The target is a DUF5615 domain-containing protein from Nitrososphaerota.

Target sequence: MKKKYMTDAHLSGLAKELKAKGIDCETVHRRMRGNDDSSVKISDPEIVKFLSGKKGLTLITLDSELAEYCAQLHIPCIRVQDIVASYIDLSL

Starting binder sequence: SSEFEEIKKEFREIMRKFAREFRRIMREKDTEERRKKLKELFREYVDNLEEVEEEFEELIEDGDEEDEEDAEELLQTVNFFIAILEYLINQD

Folding the sequences together gives this model.
């Protein structure tokens, strides 16, 4: 199954770079609401509920609290600040 | 295949060196100097990872069926890293 990604609203630039590399990535607003209108914030509980019902969808975020919440619920999540730690694995 | 294992080894070595240099730079207390050094590091490793990207692409084209699925997954990981580093290079 191809991996899909969803970013925080303020990471639209990262979503654009990932899409340019052929990676399926959209902001939370694009995936959950179908638009780019970030003037209405999507709450952390809404984001988590959406993610918990989806296979193969990973959140990308700068928000440490949201990342920790995802970790407690076993929801796939990458914190941008941890990029090196998230992908360096001795089993590679 | 031995070619696949060699490319994986190269990728691991690049990421381990990146991690060491990243940690060294993060010890820099001058915020502006640290940011400058990080951007230089990110540019260097985009170049290194692009070489790995090409090697995996050539391996997949050569059609070794046994390794193809695993190589495509690692290629996507490499492209993910490149996209994140390019995004971070362009942030102010």
């Amino acid at each position: 199954m191809k991996k899909k990604y969803m970013t925080d609203a303020h990471l639209s630039g990262l979503a654009k770079e990932l899409k340019a590399k052929g990676i399926d990535c959209e902001t939370v607003h694009r995936r959950m609401r179908g638009n780019d209108d970030s003037s209405v914030k999507i709450s952390d509980p809404e984001i988590v509920k959406f993610l918990s019902g989806k296979k193969g969808l990973t959140l990308i975020t700068l928000d440490s609290e949201l990342a920790e919440y995802c970790a407690q619920l076993h929801i796939p999540c990458i914190r941008v600040q941890d990029i090196v730690a998230s992908y360096i694995d001795l089993s590679l | 295949s031995s070619e696949f294992e060699e490319i994986k080894k190269e990728f691991r070595e690049i990421m381990r060196k990146f991690a060491r240099e990243f940690r060294r730079i993060m010890r820099e207390k001058d915020t502006e100097e640290r940011r400058k050094k990080l951007k230089e590091l990110f540019r260097e490793y985009v170049d290194n990872l692009e070489e790995v990207e090409e090697e995996f692409e050539e391996l997949i084209e050569d059609g070794d069926e046994e390794d193809e699925e695993d190589a495509e997954e690692l290629l996507q990981t490499v492209n993910f890293f490149i996209a994140i580093l390019e995004y971070l290079i362009n942030q102010d």

All structures and effects on binding here are a model's predictions, presumably reasonable guesses, and none has been measured.

We begin with E53Y in helix 2 of the binder, where the glutamate grazes the target's K21. The predicted result is a step back from the starting design. The model cannot place this variant confidently, so there are no new contacts to explain it. The starting sequence remains our working design.

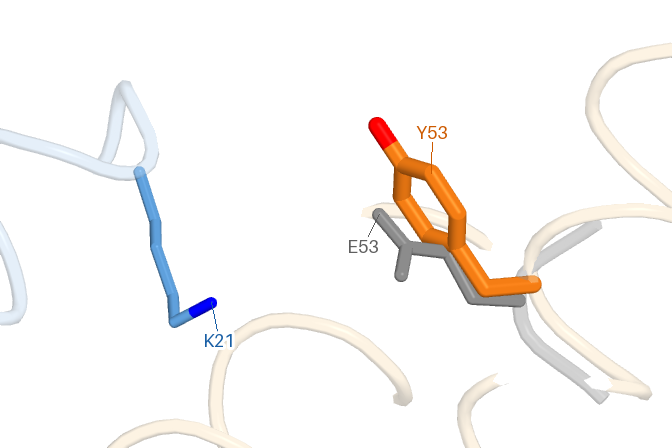
Binder edit E53Y beside target K21, with the old side chain gray, the new one orange and target residues blue. The close-ups each come from a single predicted structure, whose polar contacts are dashed; the text goes by what most predictions agree on, which may be fewer bonds.

E53Q+E73Q+N90D changes the same position and two in helix 3. Binder E73 forms a salt bridge with target K3, and binder N90 brushes target E17. This variant is predicted to bind more weakly than the working design, again without a reliable pose. Losing the salt bridge or placing an acid near target E17 could each be costly, but we cannot separate the edits.

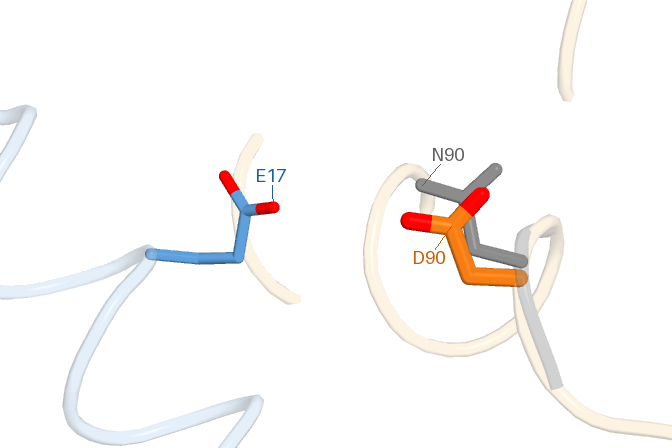
Binder edit N90D beside target E17.

In R12K+F18Y+Q76E, the original R12 and F18 of helix 1 respectively graze target L92 and rest against target V84. Binder Q76, in helix 3, lightly touches target K3 and I23. Per the model, the combination probably leaves affinity unchanged. The lysine settles against target L92, the tyrosine keeps V84, and the glutamate only skims K2 and I23. These conservative edits are not carried forward.

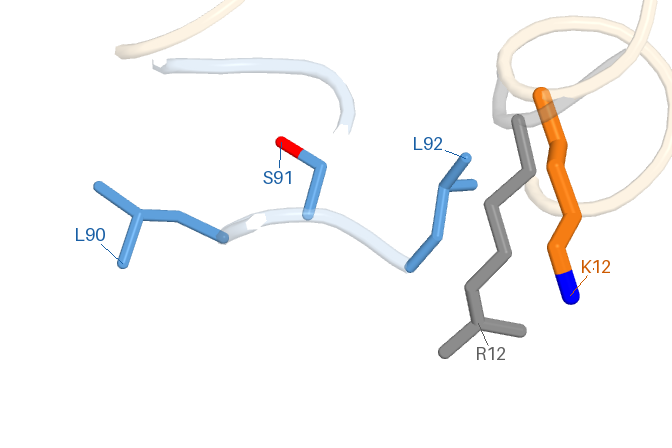
Binder edit R12K with target L90, S91 and L92.

R16M replaces a helix 1 arginine that has no lasting contact with the target. In this model, the binder appears no better or worse at binding. Methionine finds no steady partner either, which probably explains the indifference, and the arginine stays.

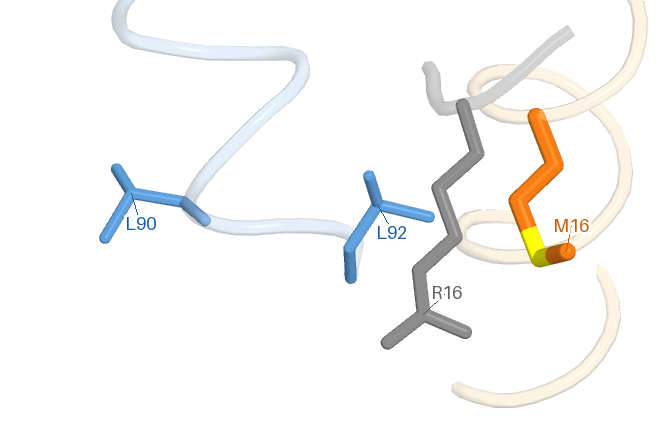
Binder edit R16M with target L90 and L92.

R12K+F80L+F81V pairs the lysine edit with two in helix 3. Binder F80 lies in a hydrophobic patch formed by target Y5, L18, I23, I60, I78 and I83, while binder F81 leans on target I83 and Y87. In predicted binding, the advantage goes to the variant, which becomes the working design.

The new leucine keeps target Y5 and L18, the valine keeps target Y87, and the lysine hydrogen-bonds to the backbone of target L92. Smaller side chains may let helix 3 seat more comfortably, although no single edit can take the credit.

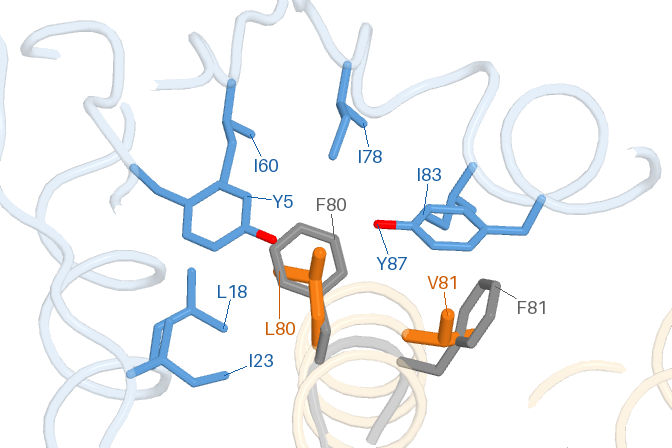
Binder edits F80L+F81V with target Y5, L18, I23, I60, I78, I83 and Y87.

Now F18Y is tested alone, replacing the ring that rests on target V84. Following this edit, predicted binding is enhanced, and we keep it. The tyrosine itself only grazes V84, but binder M15 and R16 now meet target I88, and binder F22 meets target A85. The benefit may come from repositioning helix 1. The earlier tie that included F18Y involved different companion edits and a different background.

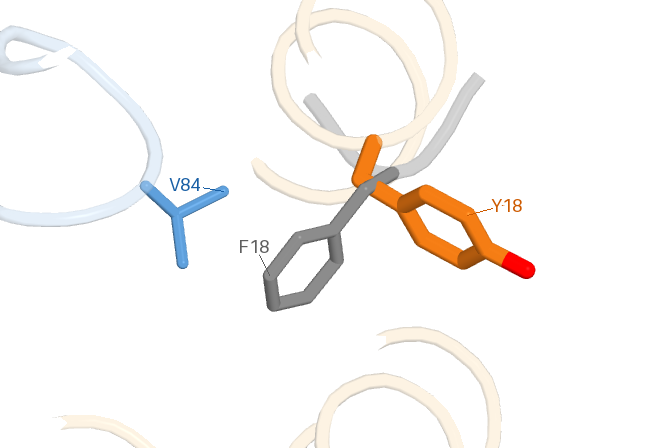
Binder edit F18Y beside target V84.

F11L shrinks a helix 1 side chain that lies against target L92. The prediction shows no change from the working design, so phenylalanine stays. The leucine and binder K12 both shift to target L90, apparently trading one hydrophobic partner for another on the target's tail.

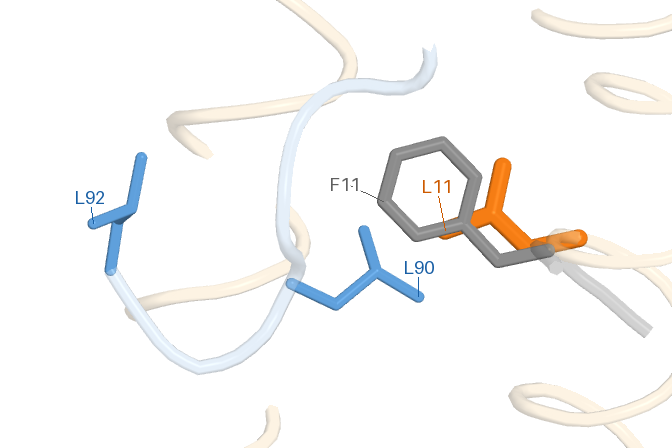
Binder edit F11L with target L90 and L92.

L85Y enlarges a helix 3 residue that just reaches target I83 and V84. The variant is expected to bind far more weakly, and is dropped. Yet the tyrosine presses on both residues and hydrogen-bonds to the backbone of target I83. Meanwhile, binder Y45 loses target V84, binder T77 loses target Y87, and binder R16 loses target I88. The bulky ring may make its own contacts at the expense of the overall fit.

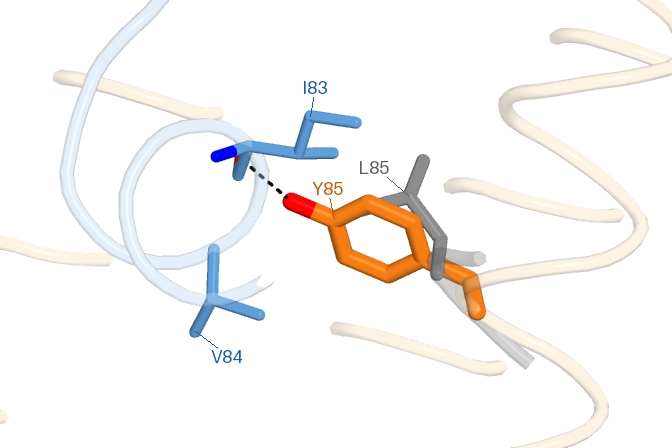
Binder edit L85Y with target I83 and V84.

F11R puts a charge in place of the ring that contacts target L92. According to the model, this probably lowers affinity, so the working design stands. Arginine forms a salt bridge with target D89, but binder K12 loses target L92, and binder M15 and R16 lose target I88. Since leucine is tolerated here, the position seems to favor hydrophobic packing over an ion pair.

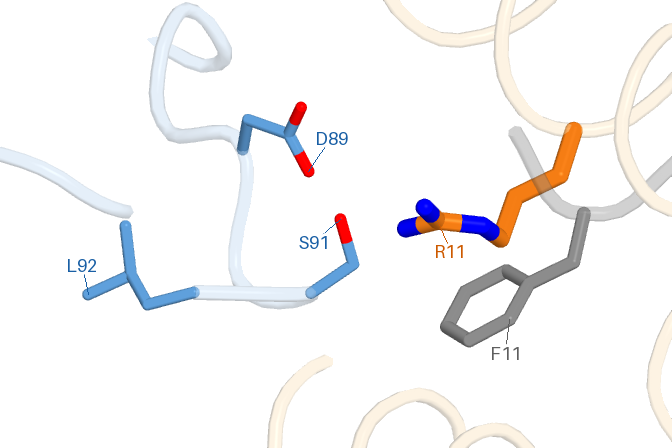
Binder edit F11R with target D89, S91 and L92.

L88N+N90R+D92N alters the binder's C-terminal end, where L88 sits against target V80 and neither N90 nor D92 has a steady partner. In this model, the edits appear to leave the binder better at binding, and all are carried forward.

Binder N88 hydrogen-bonds to the backbone of target V80, binder R90 forms a salt bridge with target E17, and binder N92 remains free. In helix 1, F11, K12 and M15 now gather on target L90. Both new polar pairings are plausible contributors, but neither is tested alone.

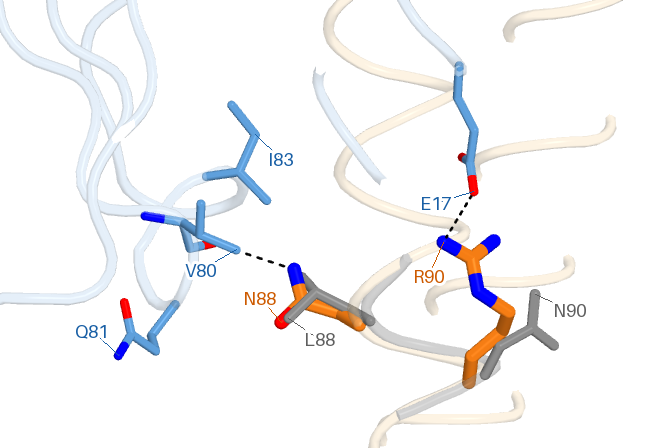
Binder edits L88N+N90R with target E17, V80, Q81 and I83.

Next comes F11L+L74N+A83L. Binder F11 touches target L90. In helix 3, binder L74 covers target L90 and L92, and binder A83 barely reaches target L14, L18 and K21. The predicted comparison with the working design is a tie, and nothing is kept. The new residues at 11 and 74 lose hold of the target's tail, while the leucine at 83 meets target E17 and L18. A gain in one place may offset a loss in the other.

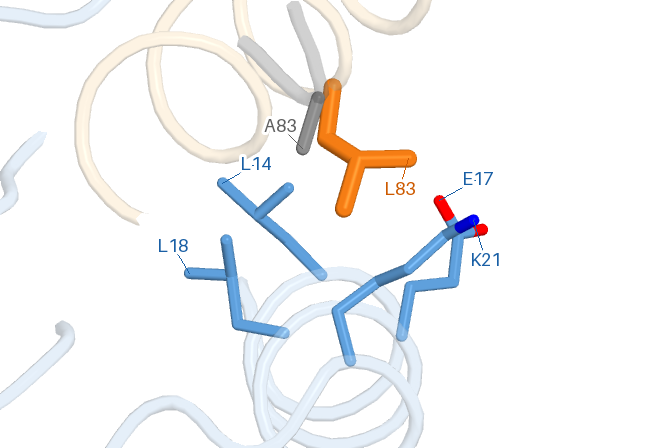
Binder edit A83L with target L14, E17, L18 and K21.

Y45I+D70F+L80I changes a helix 2 tyrosine resting on target V84, a helix 3 aspartate against target L92, and the leucine on target Y5 and L18. With these edits, computed binding is greatly reduced, and we discard them. Binder I45 retains V84, but F70 finds no steady partner and I80 exchanges target L18 for I23. Binder F11, K12 and M15 also lose target L90. That rearrangement may account for the drop, though we cannot assign it to one edit.

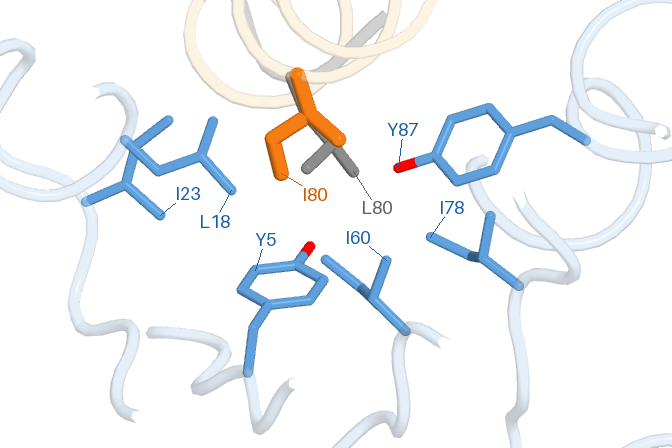
Binder edit L80I with target Y5, L18, I23, I60, I78 and Y87.

Y87M replaces the binder's helix 3 tyrosine, which nestles among target L11, L14 and V80. The prediction is a large regression from the working design, so tyrosine stays. Methionine reaches the same residues, although helix 1 loses contacts with target I88 and L90. The local contacts do not explain the drop. Perhaps a broad, rigid ring steadies the binder in a way that a flexible chain cannot.

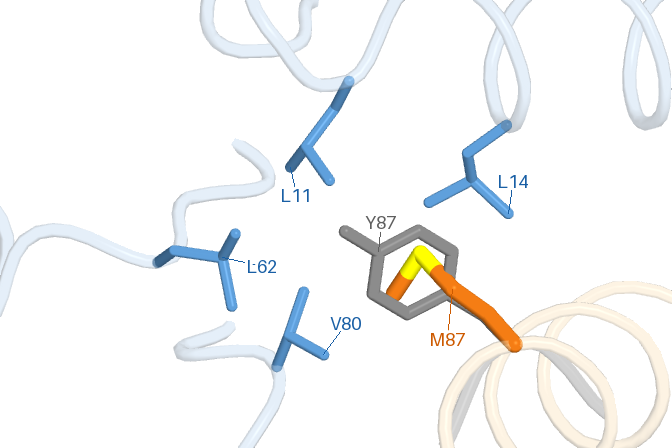
Binder edit Y87M with target L11, L14, L62 and V80.

K12G+I84F+Y87M repeats that replacement while changing binder K12, which lies on target L90, and binder I84, which lies on target V80 and I83. This variant is predicted to bind far more weakly than the working design and is set aside. No trustworthy pose emerges. Glycine can destabilize a helix and phenylalanine may crowd the interface, but Y87M alone is already very costly in the model.

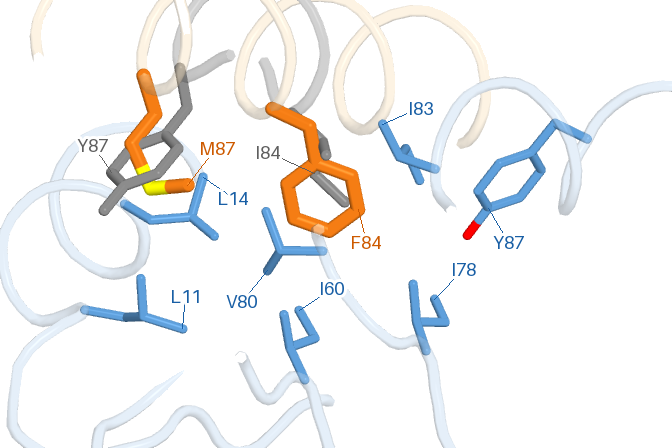
Binder edits I84F+Y87M with target L11, L14, I60, I78, V80, I83 and Y87.

A83I, on its own, enlarges the alanine that skims target L14, L18 and K21. Per the model, it probably boosts affinity, and it joins the working design. The isoleucine fits against target L18, E17 and K21, and its binder neighbor I84 picks up target L14. It likely fills space that alanine leaves empty, since even charged residues such as E17 and K21 offer nonpolar stems to pack against.

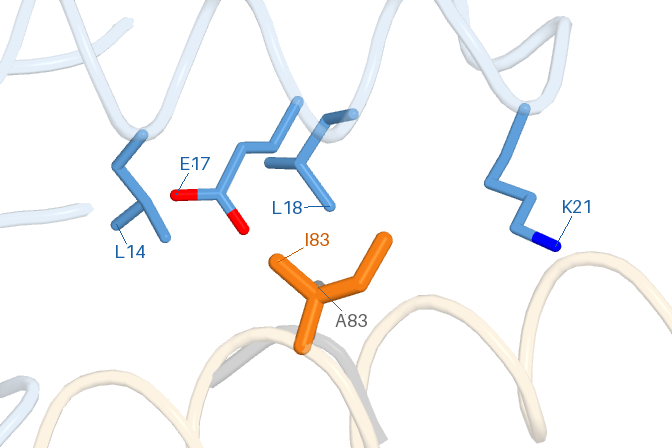
Binder edit A83I with target L14, E17, L18 and K21.

I83V trims one carbon from that new isoleucine. The binder appears neither better nor worse at binding in this model, and isoleucine is retained. Valine still meets target E17, L18 and K21, suggesting that either branched side chain fills the space well enough.

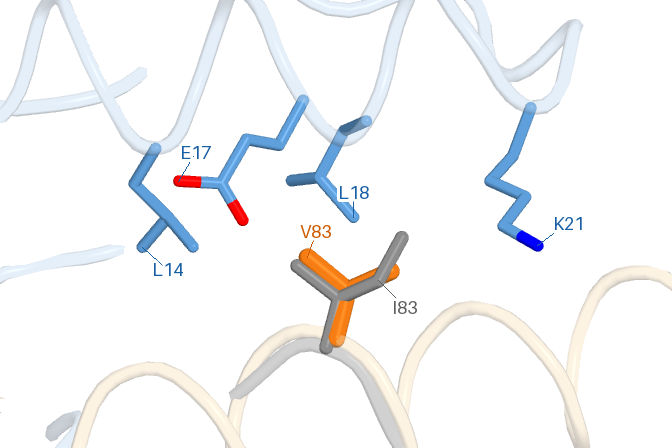
Binder edit I83V with target L14, E17, L18 and K21.

I14L changes a helix 1 residue with no steady target contact. Against the working design, predicted binding favors the variant, and the edit is kept. Leucine has no steady partner on the target either, so contacts do not explain the gain. It generally suits helices better than isoleucine and may help the binder hold its shape.

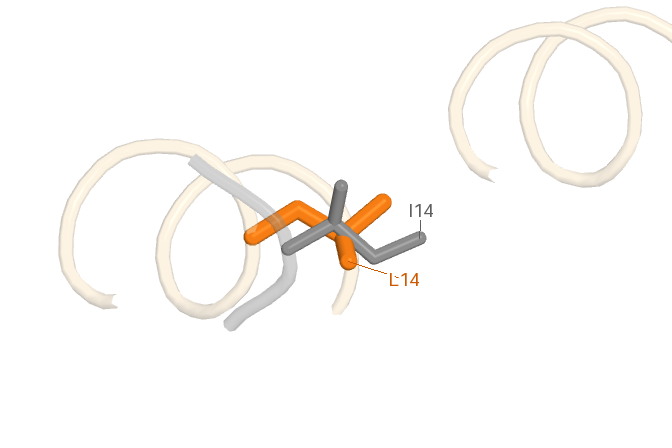
Binder edit I14L, with no target residue close enough to be drawn.

The best design overall carries R12K+I14L+F18Y+F80L+F81V+A83I+L88N+N90R+D92N. It has a confidently modelled interface and is predicted to bind far better than the starting design.

Final binder sequence: SSEFEEIKKEFKELMRKYAREFRRIMREKDTEERRKKLKELFREYVDNLEEVEEEFEELIEDGDEEDEEDAEELLQTVNLVIIILEYNIRQN

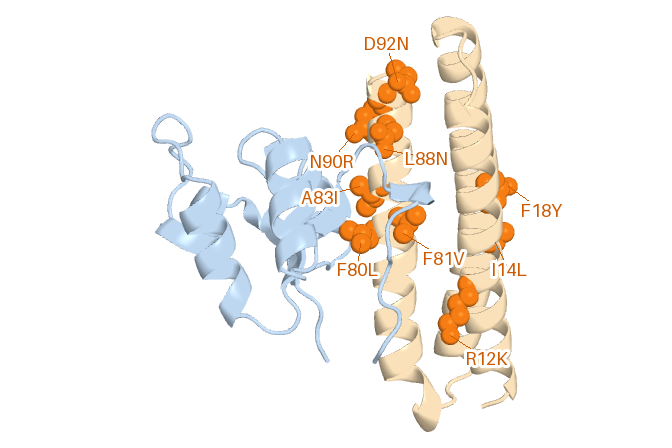
The final complex, with the target pale blue, the binder pale orange and side chains that differ from the start shown as orange spheres.

The predictions favor a binder whose helix 3 presents well-fitted hydrophobic side chains. These are leucine at 80 against target Y5 and L18, isoleucine or valine at 83 against target E17, L18 and K21, and isoleucine at 84 against target L14, I60, V80 and I83. Tyrosine at binder position 87, against target L11, L14 and V80, is strongly preferred to methionine.

Polar partners border this core in the favored design. Binder E73 pairs with target K3, binder R90 with target E17, and binder N88 with the backbone of target V80, though none is tested in isolation. Binder F11, M15 and L74 supply nonpolar surface for the target's tail, from I88 to L92, while binder F22, F42 and Y45 cover target V84. Tyrosine at 18 and leucine at 14 seem to help indirectly.

The predictions argue against tyrosine at binder positions 53 and 85 and arginine at 11. They also caution against chasing an extra hydrogen bond or salt bridge when it disturbs the surrounding hydrophobic packing.